# Minibinder design against the Blautia LpdD-like protein

The target is the LpdD-like chaperone-like domain-containing protein from Blautia.

Target sequence: MERYREIERTLLGRKITARICFLDEGINVILTGGDKSHIGAVSGRVPGQDPADLELPGHREGVLAREWAGKLSKAWRTPVWVECGIHYENLDKEGISRVLETCGEMLEEILDKGQKEDWYQQQV

Starting binder: MTEEEFENLARQAYEFIVEHVDEEDMEEIIGLIWSMSNDYEDEEEAERFYKEVKRLYEEYKRRQQ

Every structure and outcome here reflects a computed prediction of the interface, not a laboratory measurement.

## The hydrophobic patch and the neighboring loop

Round 1 gives the binder tyrosine in place of Phe16 on helix 1 and leucine in place of Met36 on helix 2. The pair ranks better than the start and becomes the incumbent, the design that further mutations build on. Tyr16 keeps the old ring's contacts with target Ile96, Ser97 and Leu100. Leu36 still sits against target Ile86, Val99 and Leu100 and holds a backbone hydrogen bond to Tyr88, but lacks methionine's contacts with Leu91 and His87. Elsewhere, binder Trp34 and Ala46 now reach target Gly58. Both mutations preserve hydrophobic packing, and neither can be credited alone.

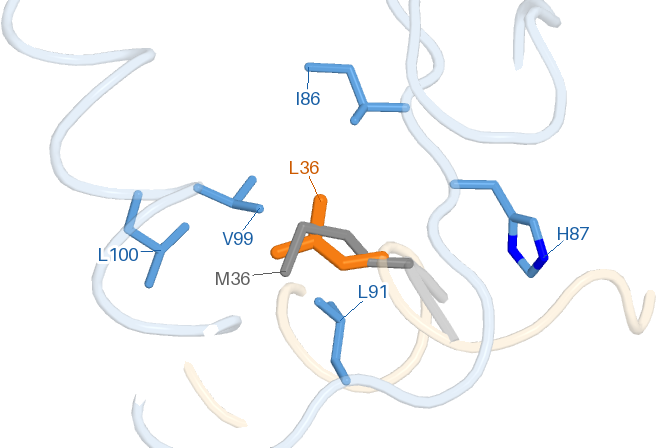
Leucine (orange) in place of binder Met36 (gray), with target Ile86, His87, Leu91, Val99 and Leu100 in blue. The close-ups each come from a single predicted structure, whose polar contacts are dashed; some don't hold up in repeat predictions, and the text doesn't count them.

Round 2 puts glycine in place of Leu32 and leucine in place of Ile33, both on helix 2. Predicted binding is far weaker. In the incumbent, Leu32 covers target Val63, Leu64 and Leu100 while Ile33 meets target Ile96, but the variant cannot be placed reliably. Glycine removes a hydrophobic side chain and tends to loosen helices, a plausible cause, although the mutation at 33 may contribute.

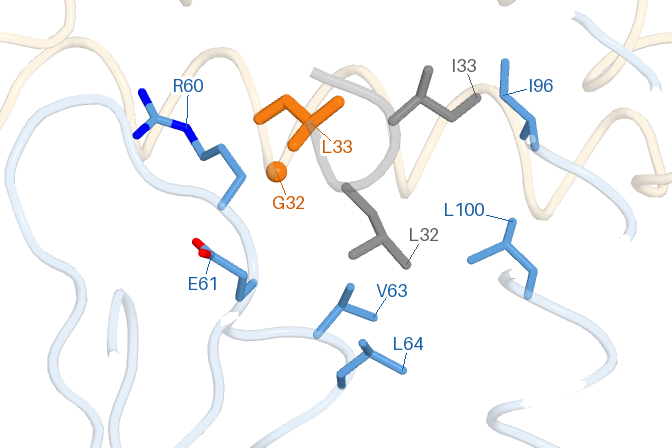
Glycine and leucine in place of binder Leu32 and Ile33, laid onto the earlier pose beside target Val63, Leu64, Ile96 and Leu100.

In round 3, proline in place of Asn38, in the loop after helix 2, ranks worse. The backbone of Asn38 hydrogen-bonds to target His87, whereas proline rests against target Glu89. Binder Trp34 and Ser35 also lose their hydrogen bonds to the target. Proline's rigid ring and missing backbone NH probably disturb this whole stretch.

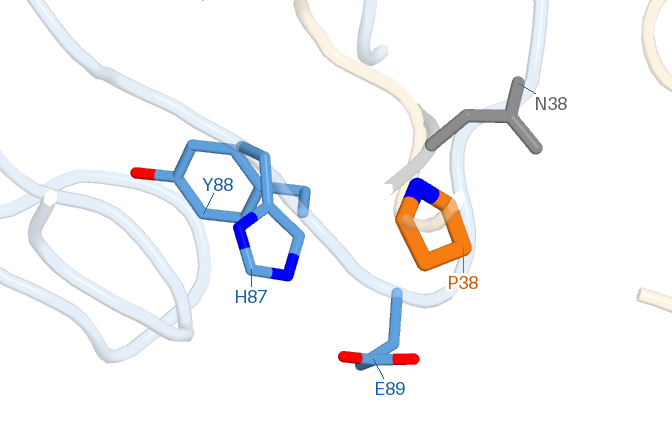
Proline in place of binder Asn38, with target His87, Tyr88 and Glu89.

Round 4 combines lysine in place of Leu36 with alanine in place of Glu41 in the loop. The predicted effect is strongly negative, and no dependable pose emerges. Glu41 only grazes the target loop from Leu56 to His59, while Leu36 lies among hydrophobic side chains. The cost of burying a charge at 36 is therefore the likelier explanation.

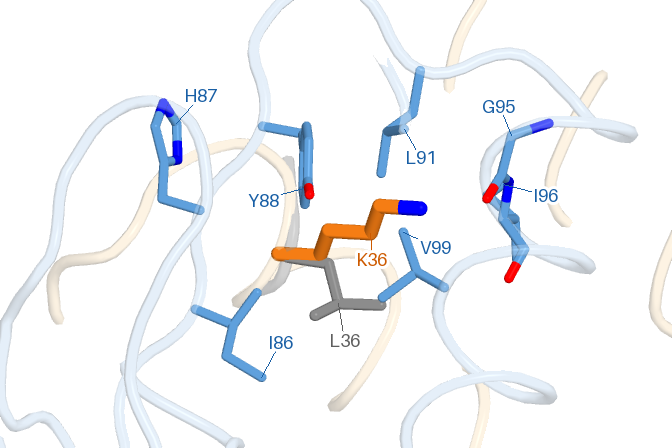
Lysine in place of binder Leu36, overlaid on the earlier pose near target Ile86, Tyr88, Leu91, Ile96 and Val99.

## Helix 1 beside target Lys93 and Ile96

Round 5 tries glutamine in place of Ala13, which ranks far worse. Alanine makes only light contact with target Ile96, yet the variant has no convincing placement. That contact alone does not explain the result, and there may simply be too little room for a longer, polar side chain.

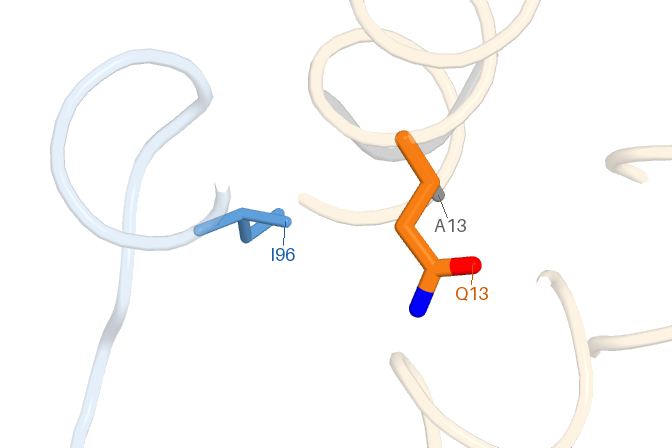
Glutamine in place of binder Ala13, with target Ile96.

In round 6, tyrosine in place of Glu19 is predicted to diminish binding. Glutamate forms a salt bridge with target Lys93, while the uncharged tyrosine finds no lasting partner. Binder Glu15 picks up a bridge to that lysine, apparently without making up the loss.

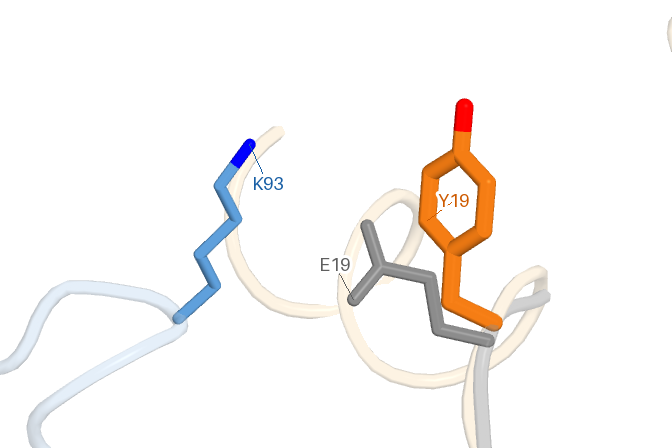
Tyrosine in place of binder Glu19, with target Lys93.

## The face of helix 2

Round 7 brings leucine in place of Glu28 and methionine in place of Leu36. Predicted binding is much weaker, and the pose becomes uncertain. Glu28 lies against target Val63 and forms a salt bridge with Arg66, which leucine cannot make. Since the starting design accommodates Met36, suspicion falls mainly on the lost charge, though it is not tested separately.

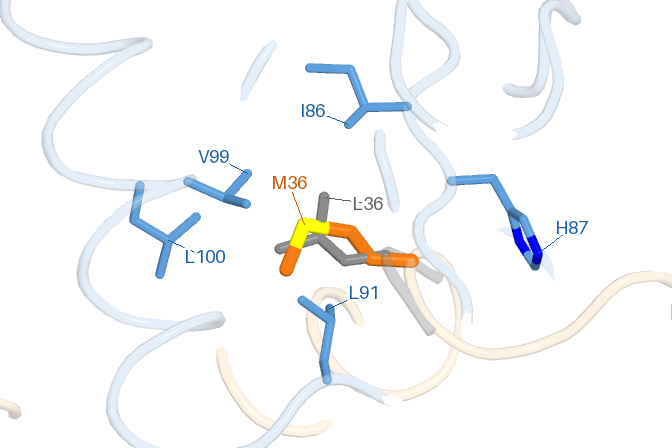
Methionine in place of binder Leu36, with target Ile86, His87, Leu91, Val99 and Leu100.

With arginine in place of Ser35 and threonine in place of Ala46 on helix 3, round 8 ranks far worse. The small Ser35 hydrogen-bonds to target Glu61 and the backbone of Arg60, and Ala46 touches target Gly58. The variant has no reliable binding position. Arginine may be too bulky here and unwelcome beside target Arg60, but threonine's share is unknown.

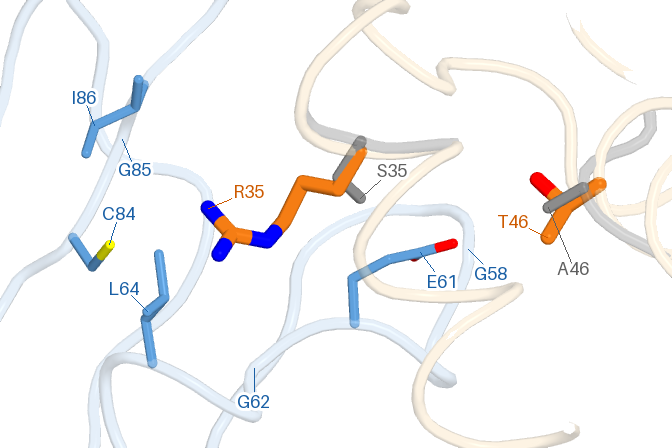
Arginine and threonine in place of binder Ser35 and Ala46, near target Gly58, Glu61, Leu64 and Ile86.

## Polar edges and the hydrophobic center

Round 9 sets phenylalanine in place of Asp42 in the binder's loop, with a strongly negative predicted effect. Aspartate only brushes target Pro57 and Gly58, yet the variant yields no trustworthy pose. The contacts offer little explanation, though a large aromatic ring might alter the loop's shape.

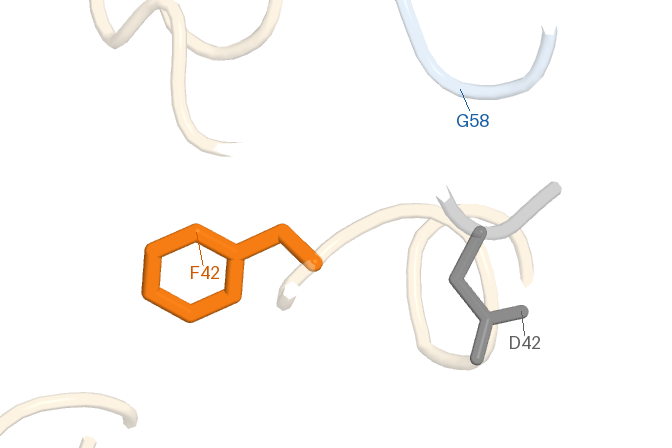
Phenylalanine in place of binder Asp42, superimposed on the earlier pose beside target Gly58.

In round 10, aspartate in place of Glu19 leaves predicted binding about the same, so the incumbent keeps glutamate. The shorter acid still touches target Lys93 and forms the salt bridge. Together with round 6, this suggests that charge matters more than length here.

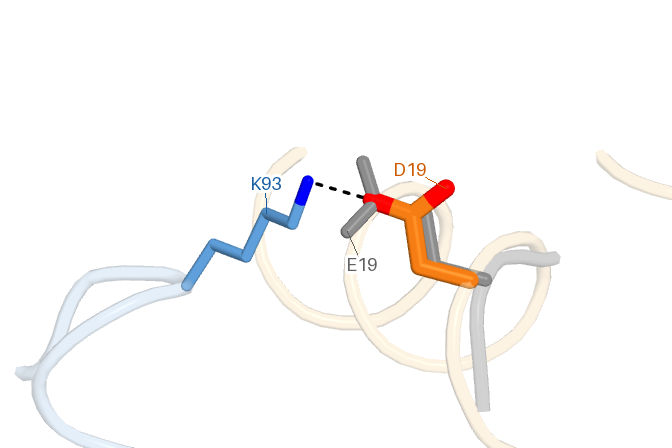
Aspartate in place of binder Glu19, with target Lys93.

Round 11 pairs alanine in place of Glu19 with glutamate in place of Leu32, and ranks worse. Ala19 loses the bridge to target Lys93, which binder Glu15 again takes up. Glu32 stays against target Val63 and Leu64 and hydrogen-bonds to the Val63 backbone, but no longer reaches Leu100. Binder Glu28 also ends up near the like-charged target Glu61. Lost packing and poorer charge pairing could both contribute.

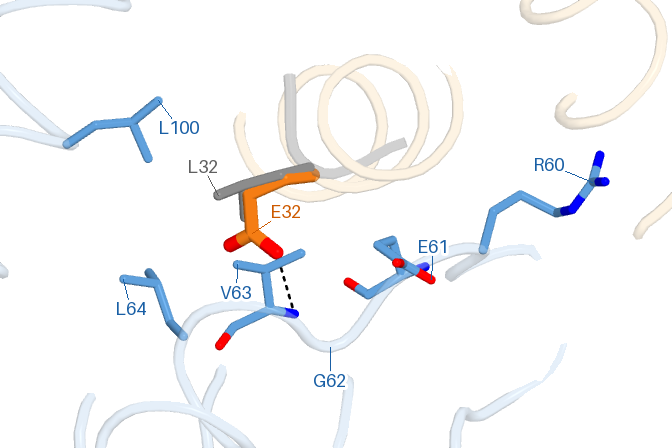
Glutamate in place of binder Leu32, with target Arg60 through Leu64 and Leu100.

In round 12, threonine in place of Asp42 is predicted to boost binding and joins the incumbent. Like aspartate, it only skims target Gly58, so direct contacts do not account for the gain. Given round 9, a compact, neutral, polar residue may suit the loop itself.

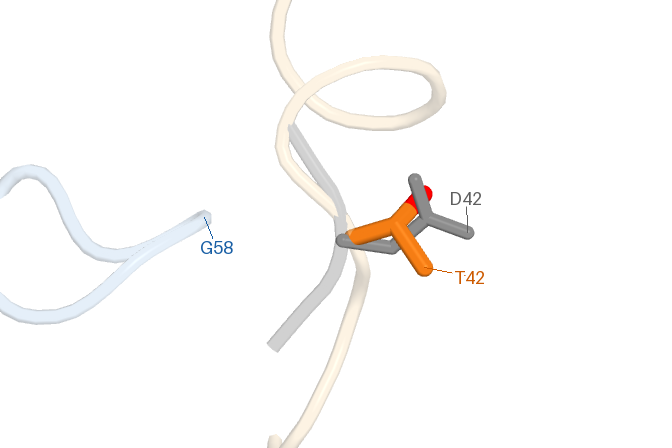
Threonine in place of binder Asp42, with target Gly58.

## Helices 2 and 3 and their connecting loop

Round 13 introduces tyrosine in place of both Leu36 and Glu43. The variant ranks far worse and cannot be positioned with confidence. Glu43, on helix 3, touches target Pro57, hydrogen-bonds to the Gly58 backbone and forms a salt bridge with Arg60. Tyrosine removes that charge, and at 36 it may overfill the space beside target Ile86, Val99 and Leu100. Either mutation could be responsible.

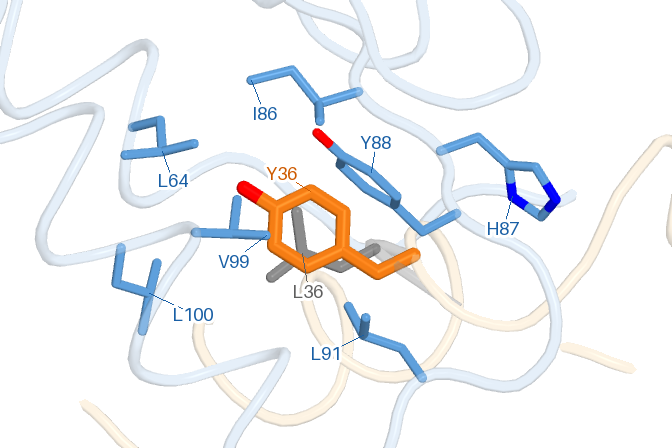
Tyrosine in place of binder Leu36, near target Leu64, Ile86, Tyr88, Leu91, Val99 and Leu100.

Round 14 puts valine in place of Ala46. Predicted binding is stronger, and the mutation is carried forward. The contact shifts from target Gly58 to Arg60, where valine's extra methyl groups may lie along the arginine's nonpolar stem. Since valine resembles threonine in shape, bulk at 46 seems an unlikely cause of the round 8 result.

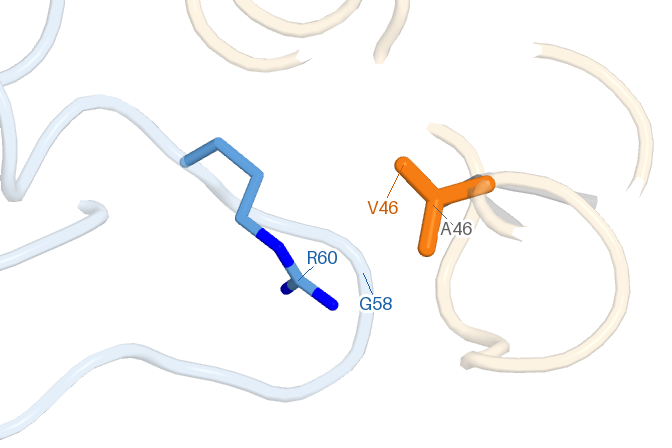
Valine in place of binder Ala46, with target Gly58 and Arg60.

Round 15 has tyrosine in place of His20 on helix 1, plus serine in place of Asn38 and glutamate in place of Tyr40 in the loop. The predicted effect is positive, and all three enter the incumbent. Asn38 by now only grazes target His87, whereas Ser38 makes the backbone hydrogen bond. Neighboring binder Ser37 gains hydrogen bonds to the backbones of target Tyr88 and Leu91.

Tyr20 loses histidine's faint contact with target Ser97, and position 40 trades a glancing contact with target His59 for one with Gly58. Binder Asp39 also loses a salt bridge to target Lys36. A better-seated loop may explain the gain, but no single mutation can claim it.

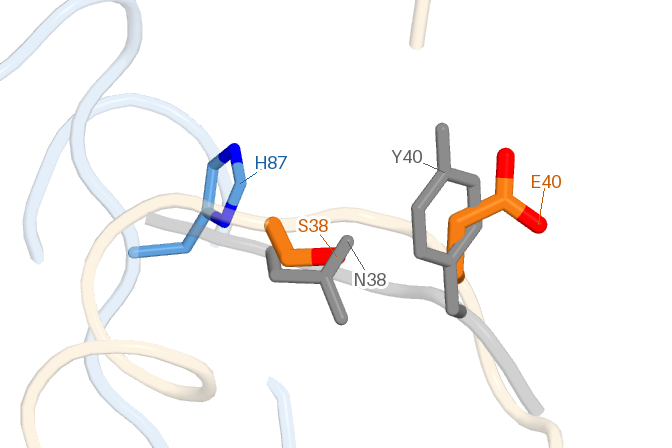
Glutamate and serine in place of binder Tyr40 and Asn38, with target His87.

## Helix 1 beside target Asp92

In round 16, arginine in place of Gln12 ranks far worse. Both side chains lie against target Asp92, but only glutamine hydrogen-bonds to the backbone of target Lys93, and arginine forms no salt bridge in return. The missing bond and a positive charge near that lysine may explain the drop.

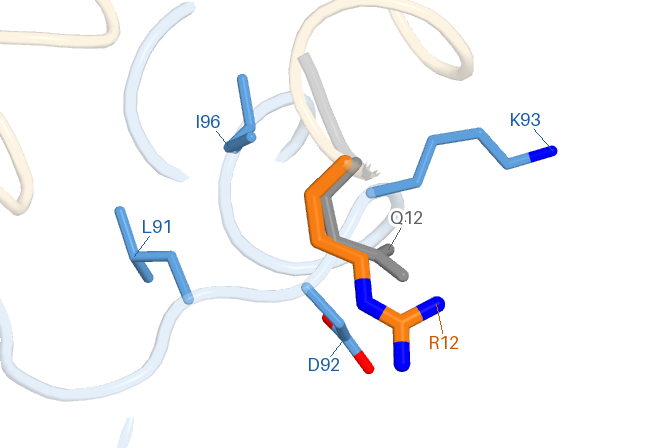
Arginine in place of binder Gln12, with target Leu91, Asp92, Lys93 and Ile96.

## The whole interface

The best design is the incumbent from round 15, carrying Tyr16, Tyr20, Leu36, Ser38, Glu40, Thr42 and Val46. It ranks far better than the start, and its interface is predicted with confidence.

Final binder: MTEEEFENLARQAYEYIVEYVDEEDMEEIIGLIWSLSSDEETEEEVERFYKEVKRLYEEYKRRQQ

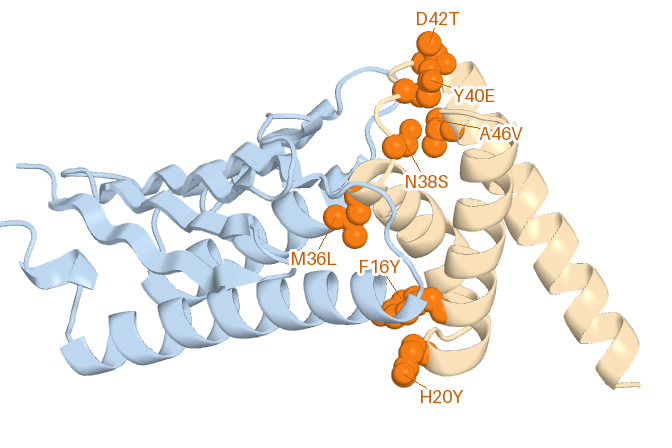
The final complex, with the target in pale blue, the binder in pale orange and side chains that differ from the start as orange spheres.

The predictions favor a hydrophobic center, with binder Leu32, Ile33, Leu36 and an aromatic ring at 16 covering target Val63, Leu64, Ile86, Ile96, Val99 and Leu100. Around it, acids at binder positions 19, 28 and 43 pair with target Lys93, Arg66 and Arg60 respectively, although only position 19 is tested alone. They also favor glutamine at 12, small residues at 13 and 35, threonine at 42, valine at 46, and a segment at 36 to 38 able to hydrogen-bond with target His87, Tyr88 and Leu91.

On the binder, the predictions argue against arginine at 12, a longer polar side chain at 13, loss of the acid at 19, proline at 38 and an aromatic ring at 42. Paired mutations also warn, less directly, against glycine or charge in the hydrophobic center and extra bulk at 35 or 36.